A nanobody against an HPt domain-containing protein from Rhodoblastus

The starting design is a nanobody that meets its target with CDR2, CDR3 and part of its framework.

Target sequence: MSLAHDEQNRSAPSCPIDLVHLSRQTMGDRALEHEVLALFERQASHIGGKLTTLETGADHVVRADLAHKLKGSARAVGAFAVAKAAENYEHSARAGLMRAMDSRQLQEALAEALGALRELNG

Starting nanobody: QVQLVESGGGLVQAGGSLRLSCTASGYTFSTYDMAWYRQAPGKERELVAAITSRRYTNYADSVKGRFTISRDNTKNTVSLQMDSLKPEDTAVYYCNAFKWRNSTRSATEFWGQGTQVTVSS

In silico complex, binder last:
Amino acid sequence: MSLAHDEQNRSAPSCPIDLVHLSRQTMGDRALEHEVLALFERQASHIGGKLTTLETGADHVVRADLAHKLKGSARAVGAFAVAKAAENYEHSARAGLMRAMDSRQLQEALAEALGALRELNG
Amino acid sequence: QVQLVESGGGLVQAGGSLRLSCTASGYTFSTYDMAWYRQAPGKERELVAAITSRRYTNYADSVKGRFTISRDNTKNTVSLQMDSLKPEDTAVYYCNAFKWRNSTRSATEFWGQGTQVTVSS
């Protein structure tokens, strides 16, 4: 059995929104799932946009607080890659040691989660 | 107008395998997200595996590595391959199709009637 077959068979990617986590948090209530996803979509889009428009050297506290808020919202819906990237971003911002990699990784995680969300919403 | 029909349940010894299948009729299958839930006697129904219309997947931790969800949009089917079955997997398994609609802020959801899976020790 070739590795190419195994990789192809196992290549189905995990949804960036952990649907099992979401189901547990809402006790399977589809209306509540929809509401929580819509709230996350609005917050993630807003925060992501603000972080990309802040100038270099902008207030470290503002960046850290925005990332902290995003981290909480992401954990609630099961967007765990976003939550991890936001946590790293928050820590770097509070320490005054922001690097381009921190911003890039957060924006990539956001793009994946928001893209999956649009597909879920039809 | 949507019907989901499960098949493939039955009795199997621990360590064995079963493949559940769910066939959908009466709608555009390819646009729906699909899921398998299960409910054991006296327990709440739980999501076991989900596959989105774009084939992203998620699994409950209790089944990761043992269960595989897949879909075939040309046959309007979703399947759950269940390997290394344990007595704890004994439950009625339900096929579910769902889709959220932003414009109406509602969800469209359909359930199958369920198929019994019994895993004996």

We number sequentially along each chain, without an antibody scheme. The binder's CDR2 lies along a target loop, where T57 pairs backbone to backbone with P13 and C15, while its R54 forms a salt bridge with the target's E119. Framework L47 rests on the target's L19, V20 and S23. The binder's Y37, N96, F98 and E109 surround the target's R30, and its W100 lies against the helices beside it.

Every structure and binding outcome here comes from computation rather than experiment. Each round starts from the best design so far and is compared with it.

1. We begin with D to L at position 33, in CDR1, where the aspartate only grazes the target's L120. The predicted direction for binding is upward, and we keep the substitution. The leucine packs against the target's L19 and L120, and the binder's T52 and S53 gain hydrogen bonds to E119. A greasy side chain probably suits those leucines better than a charge that prefers water.

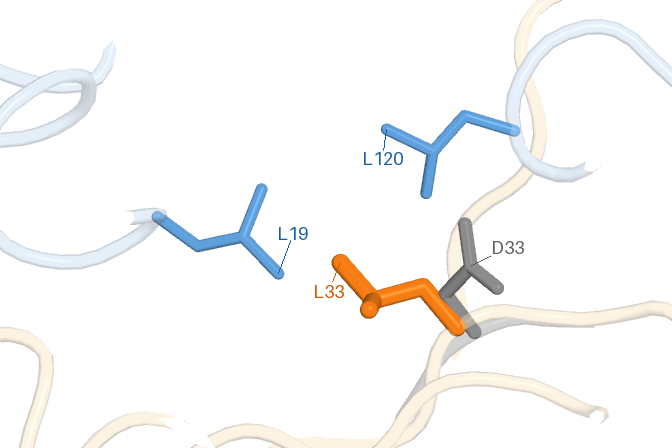
D to L at position 33 beside the target's L19 and L120, with the old side chain gray, the new one orange and target residues blue. The close-ups each come from a single predicted structure, whose polar contacts are dashed; the text goes by what most predictions agree on, which may be fewer bonds.

2. Next come L to I at position 33 and, in CDR3, W to Y at position 100. The leucine touches the target's L19 and L120; the tryptophan hydrogen-bonds to R30's backbone and covers E33, H34, L37 and L120. Once both are in the sequence, predicted affinity is higher, so both stay. I33 retains only L120. Y100 gives up the R30 bond but keeps the packing, reaches N121, and hydrogen-bonds to E33 and, backbone to backbone, G122. A ring with a hydroxyl plausibly suits this partly polar patch, though we cannot divide the credit.

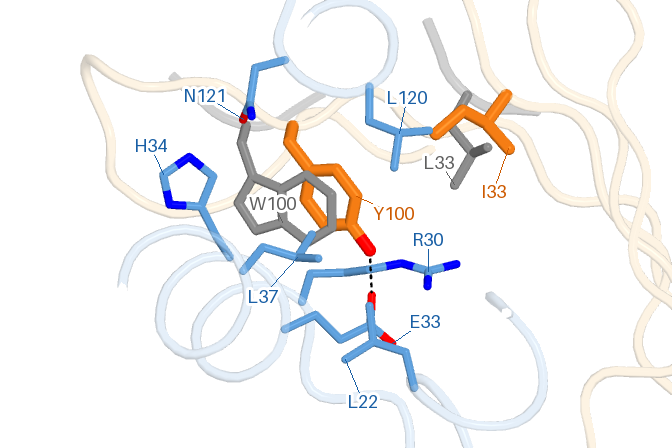
W to Y at position 100 and L to I at position 33, with target residues including E33, H34, L37 and L120.

3. Now take I to F at position 33 and S to N at position 106, in CDR3. The isoleucine rests on the target's L120, the serine on A31. The computed verdict is a loss, and we drop the pair. F33 touches more, namely L19, E119 and L120, but N106 finds no stable partner and the binder's Y100 loses its backbone bond to G122. The ring may crowd the site, or the A31 contact may be missed.

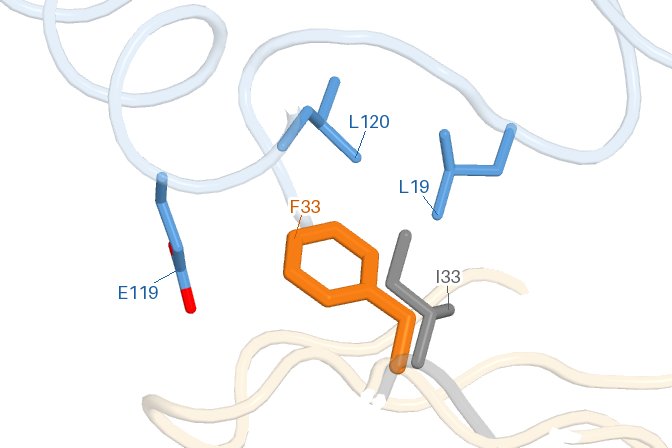
I to F at position 33, with the target's L19, E119 and L120.

4. In CDR2 we try Y to L at position 56, where the tyrosine spreads over the target's P13, S14, C15 and P16. With this substitution, the target is expected to find the binder a tighter partner, and we carry it forward. Leucine touches just P13 and C15, while the binder's K99 gains contact with N121 and a hydrogen bond to E119's backbone. Perhaps removing the broad ring lets the binder settle more comfortably.

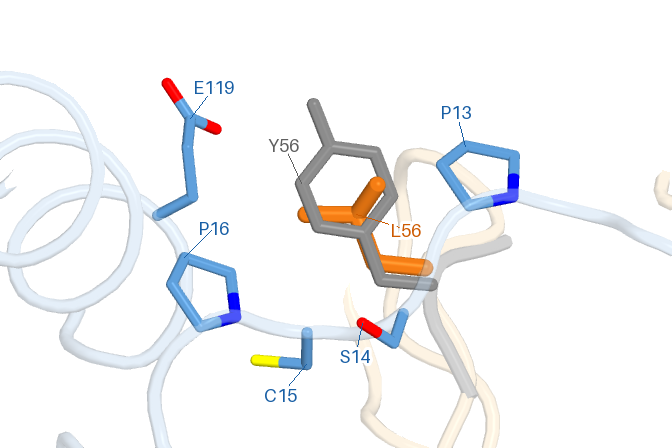
Y to L at position 56, along the target's P13, S14, C15 and P16.

5. This round combines Y to D at position 100 with R to E at position 105, both in CDR3. The tyrosine spans the target's E33, H34, L37 and the chain end from L120 onward; the arginine leans on H34. Predicted binding moves downward, so neither is kept. D100 holds only H34, and E105 has no lasting contact. Losing the ring's packing and placing negative charge near the target's E33 are both plausible costs.

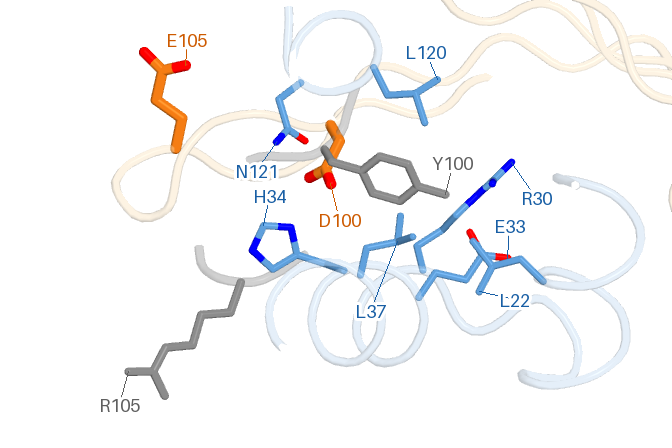
Y to D at position 100 and R to E at position 105, with target residues including E33, H34 and L37.

6. We turn to Y to I at position 59, in CDR2, and F to Y at position 98, in CDR3. The tyrosine brushes the target's V20, and the phenylalanine lies against R30. With both in place, modelled affinity is essentially unchanged, and the best design so far stands. Each new residue repeats its predecessor's contact, which may explain the tie. Elsewhere, the binder's I33 reaches L19 and its Y37 bonds to S23, with no evident benefit.

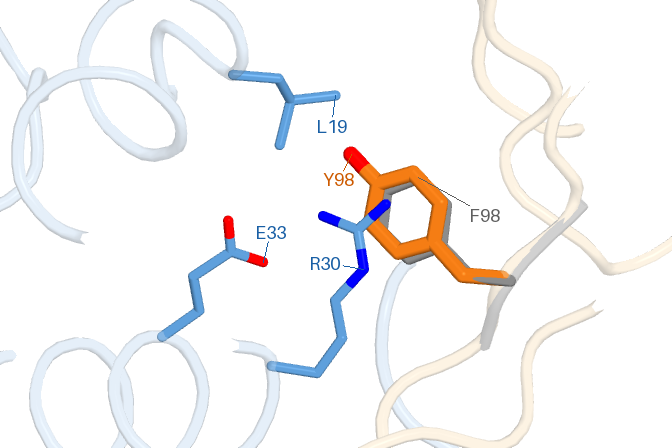
F to Y at position 98, with the target's L19, R30 and E33.

7. Consider N to G at position 58, in CDR2. The asparagine hydrogen-bonds to the target's backbone at C15 and L19 and packs against C15 and D18. The prediction comes out as a loss, so asparagine stays. Glycine merely skims V20, and the binder's T52 and K99 lose contacts too. The amide probably anchors this stretch of the target, a job glycine has no side chain to do.

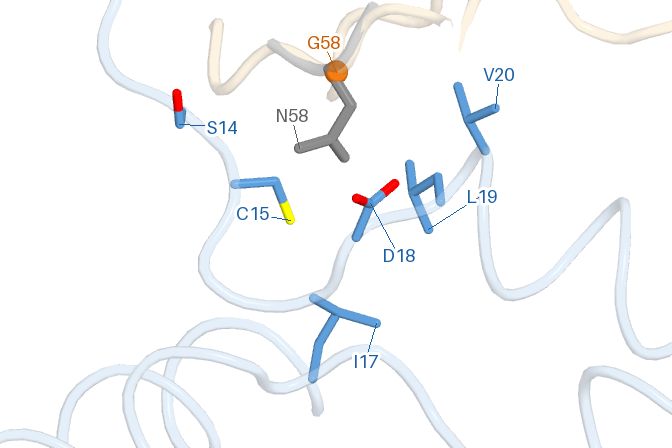
N to G at position 58, with target residues including C15, D18, L19 and V20.

8. Here we pair I to L at position 33 with T to V at position 52, in CDR2. Both old residues touch the target's L120, and the threonine also touches C15. The target is predicted to find this variant a far looser partner, and we discard it. Those contacts survive and V52 adds E119, but the binder's A50 loses L19, and its R54 and K99 lose contacts with E119. Since leucine served at position 33 earlier, suspicion falls on removing threonine's hydroxyl, though that change is not isolated.

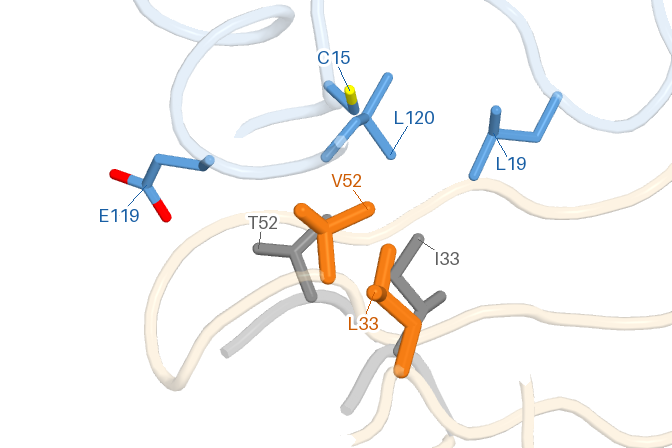
T to V at position 52 and I to L at position 33, with the target's C15, L19, E119 and L120.

9. Now comes L to A at position 56, where leucine meets the target's P13 and C15. Predicted binding shows no clear movement, and we retain leucine. Alanine reaches the same residues, suggesting that the useful contact lies close to the binder's backbone and that round 4 owed more to removing tyrosine than to adding leucine.

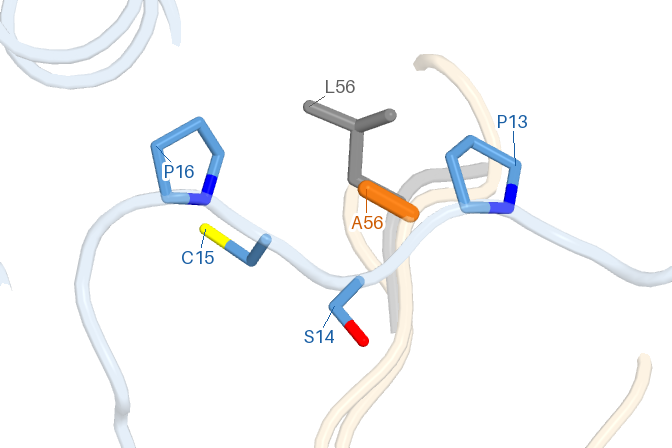
L to A at position 56, beside the target's P13, S14, C15 and P16.

10. We try N to W at position 58, replacing the amide that bonds to the target's C15 and L19 backbone. Once tryptophan is in the sequence, expected affinity is much lower, and we set it aside. The model cannot place this binder reliably, so we have no new contacts to read. The large ring probably neither fits nor reproduces the amide's bonds.

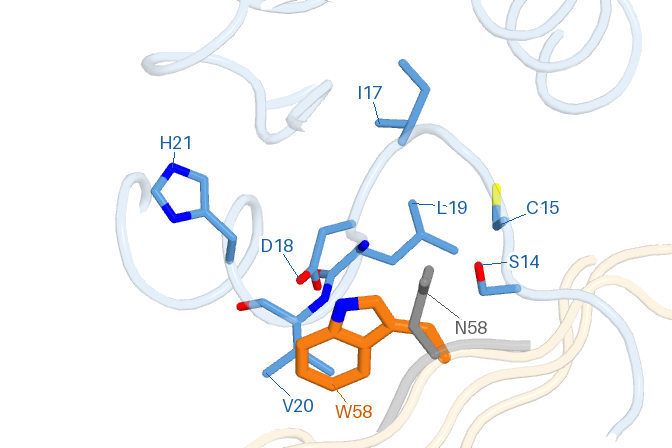
N to W at position 58, laid onto the earlier design's pose, with target residues including C15, D18 and L19.

11. Next is R to H at position 105, where arginine rests against the target's H34. The computed verdict is neutral, and arginine remains. Histidine makes only glancing contact with A31 and H34. The arginine's packing seems to contribute little, which points toward position 100 as the larger cost in round 5, although glutamate alone is untested.

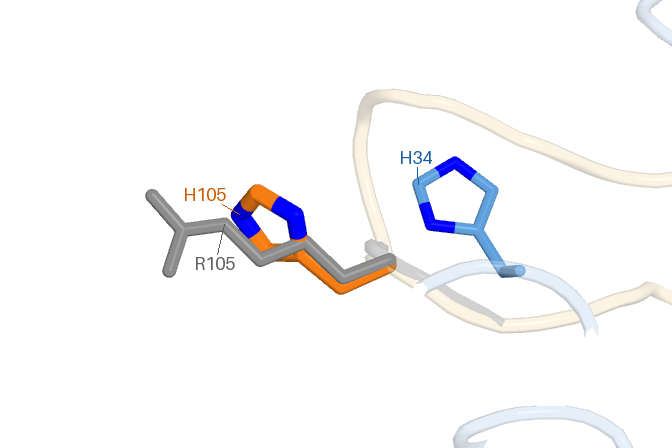
R to H at position 105, next to the target's H34.

12. Take N to L at position 58, where asparagine bonds to the target's backbone and packs on C15 and D18. With leucine here, the target is expected to find the binder a much looser partner, so we leave it out. No trustworthy pose emerges. Leucine is near asparagine in size but has no polar side-chain atoms. Together with glycine and tryptophan, this suggests that the site needs hydrogen bonding as well as fit.

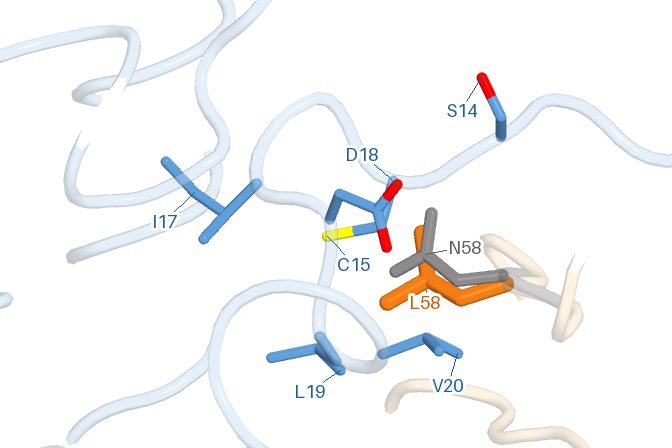
N to L at position 58, laid onto the earlier design's pose, with target residues including C15, D18 and L19.

13. This round makes L to R at position 56, starting from leucine's contacts with the target's P13 and C15. Predicted binding stays about level, and we keep leucine. Arginine preserves both contacts, hydrogen-bonds to S14's backbone and forms a salt bridge with E112, while the binder's K99 loses its bond to E119. The new polar contacts may only repay the cost of shedding water and immobilizing a long side chain.

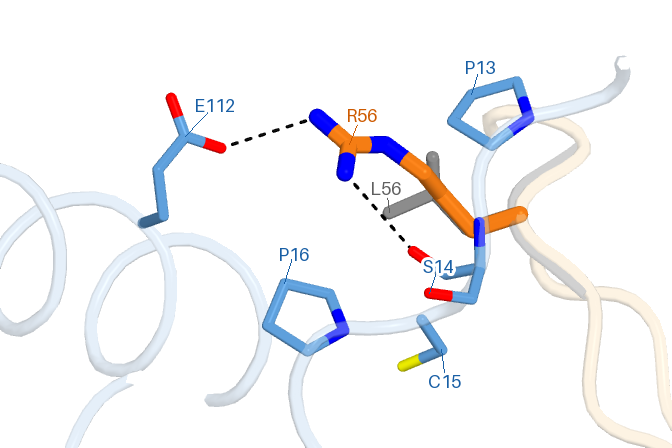
L to R at position 56, with the target's P13, S14, C15, P16 and E112.

14. In CDR3 we combine Y to R at position 100 with N to Y at position 102. The tyrosine bonds to the target's E33 and packs across H34, L37, L120 and N121; the asparagine bonds to H34 and N121. With both substitutions, computed affinity is lower, and neither goes forward. R100 forms a salt bridge with E33 but leaves L37 and L120, while Y102 touches H34 and N121 without hydrogen bonds. The salt bridge apparently cannot offset the combined losses.

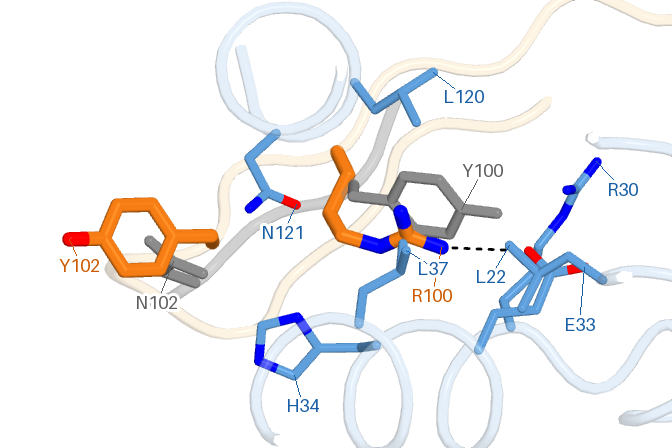
Y to R at position 100 and N to Y at position 102, with target residues including E33, H34, L37, L120 and N121.

15. Now consider K to Y at position 99, in CDR3. Lysine hydrogen-bonds to the backbone of the target's E119 and runs along L120, N121 and G122. The predicted verdict is a loss, so lysine stays. Tyrosine touches only G122. A flexible, positive side chain probably follows the target's C-terminal end better than a stiff ring.

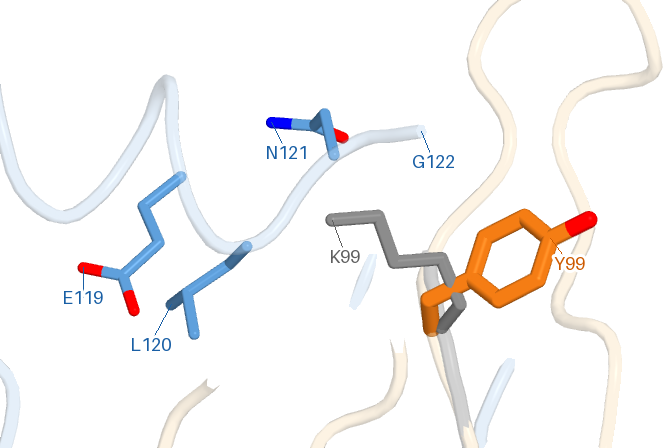
K to Y at position 99, with the target's E119, L120, N121 and G122.

16. We try S to R at position 53, in CDR2, where serine scarcely reaches the target's E119. The target is predicted to find this an essentially unchanged partner, and serine is retained. R53 hydrogen-bonds with E119, but the binder's K99 loses its hold on E119 and N121, and its Y100 loses a backbone bond to L120. The gains and losses may simply cancel.

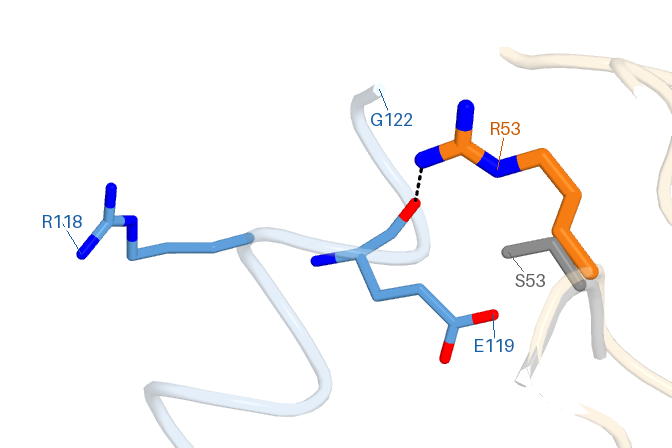
S to R at position 53, with the target's R118, E119 and G122.

The best design overall comes from round 4 and carries D to I at position 33, Y to L at position 56 and W to Y at position 100. It is predicted to bind far better than the start, and its interface is modelled with confidence.

Final sequence: QVQLVESGGGLVQAGGSLRLSCTASGYTFSTYIMAWYRQAPGKERELVAAITSRRLTNYADSVKGRFTISRDNTKNTVSLQMDSLKPEDTAVYYCNAFKYRNSTRSATEFWGQGTQVTVSS

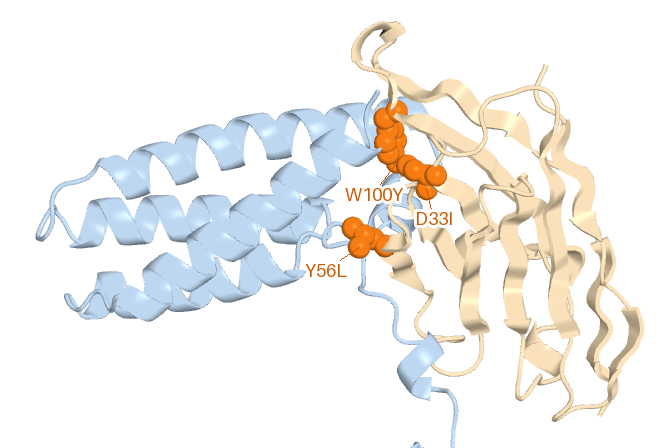
The whole final complex, with the target pale blue, the binder pale orange and side chains that differ from the start as orange spheres.

So what does this target want? Along its P13 to L19 stretch, the predictions favor asparagine at binder position 58, beside the backbone pairing of T57. Position 56 accepts leucine, alanine or arginine, all apparently preferable to tyrosine. Against the target's L120, they favor an aliphatic side chain at binder position 33 and, less certainly, threonine at position 52.

In CDR3, they favor lysine at position 99 and, judging from paired substitutions, tyrosine at position 100 with asparagine at position 102. The binder's contacts around the target's R30, its L47 packing and its R54 salt bridge persist in the final model, though their worth is largely untested.

The predictions argue against replacing the binder's N58, putting a charge in place of its Y100, or assuming that extra contacts mean tighter binding.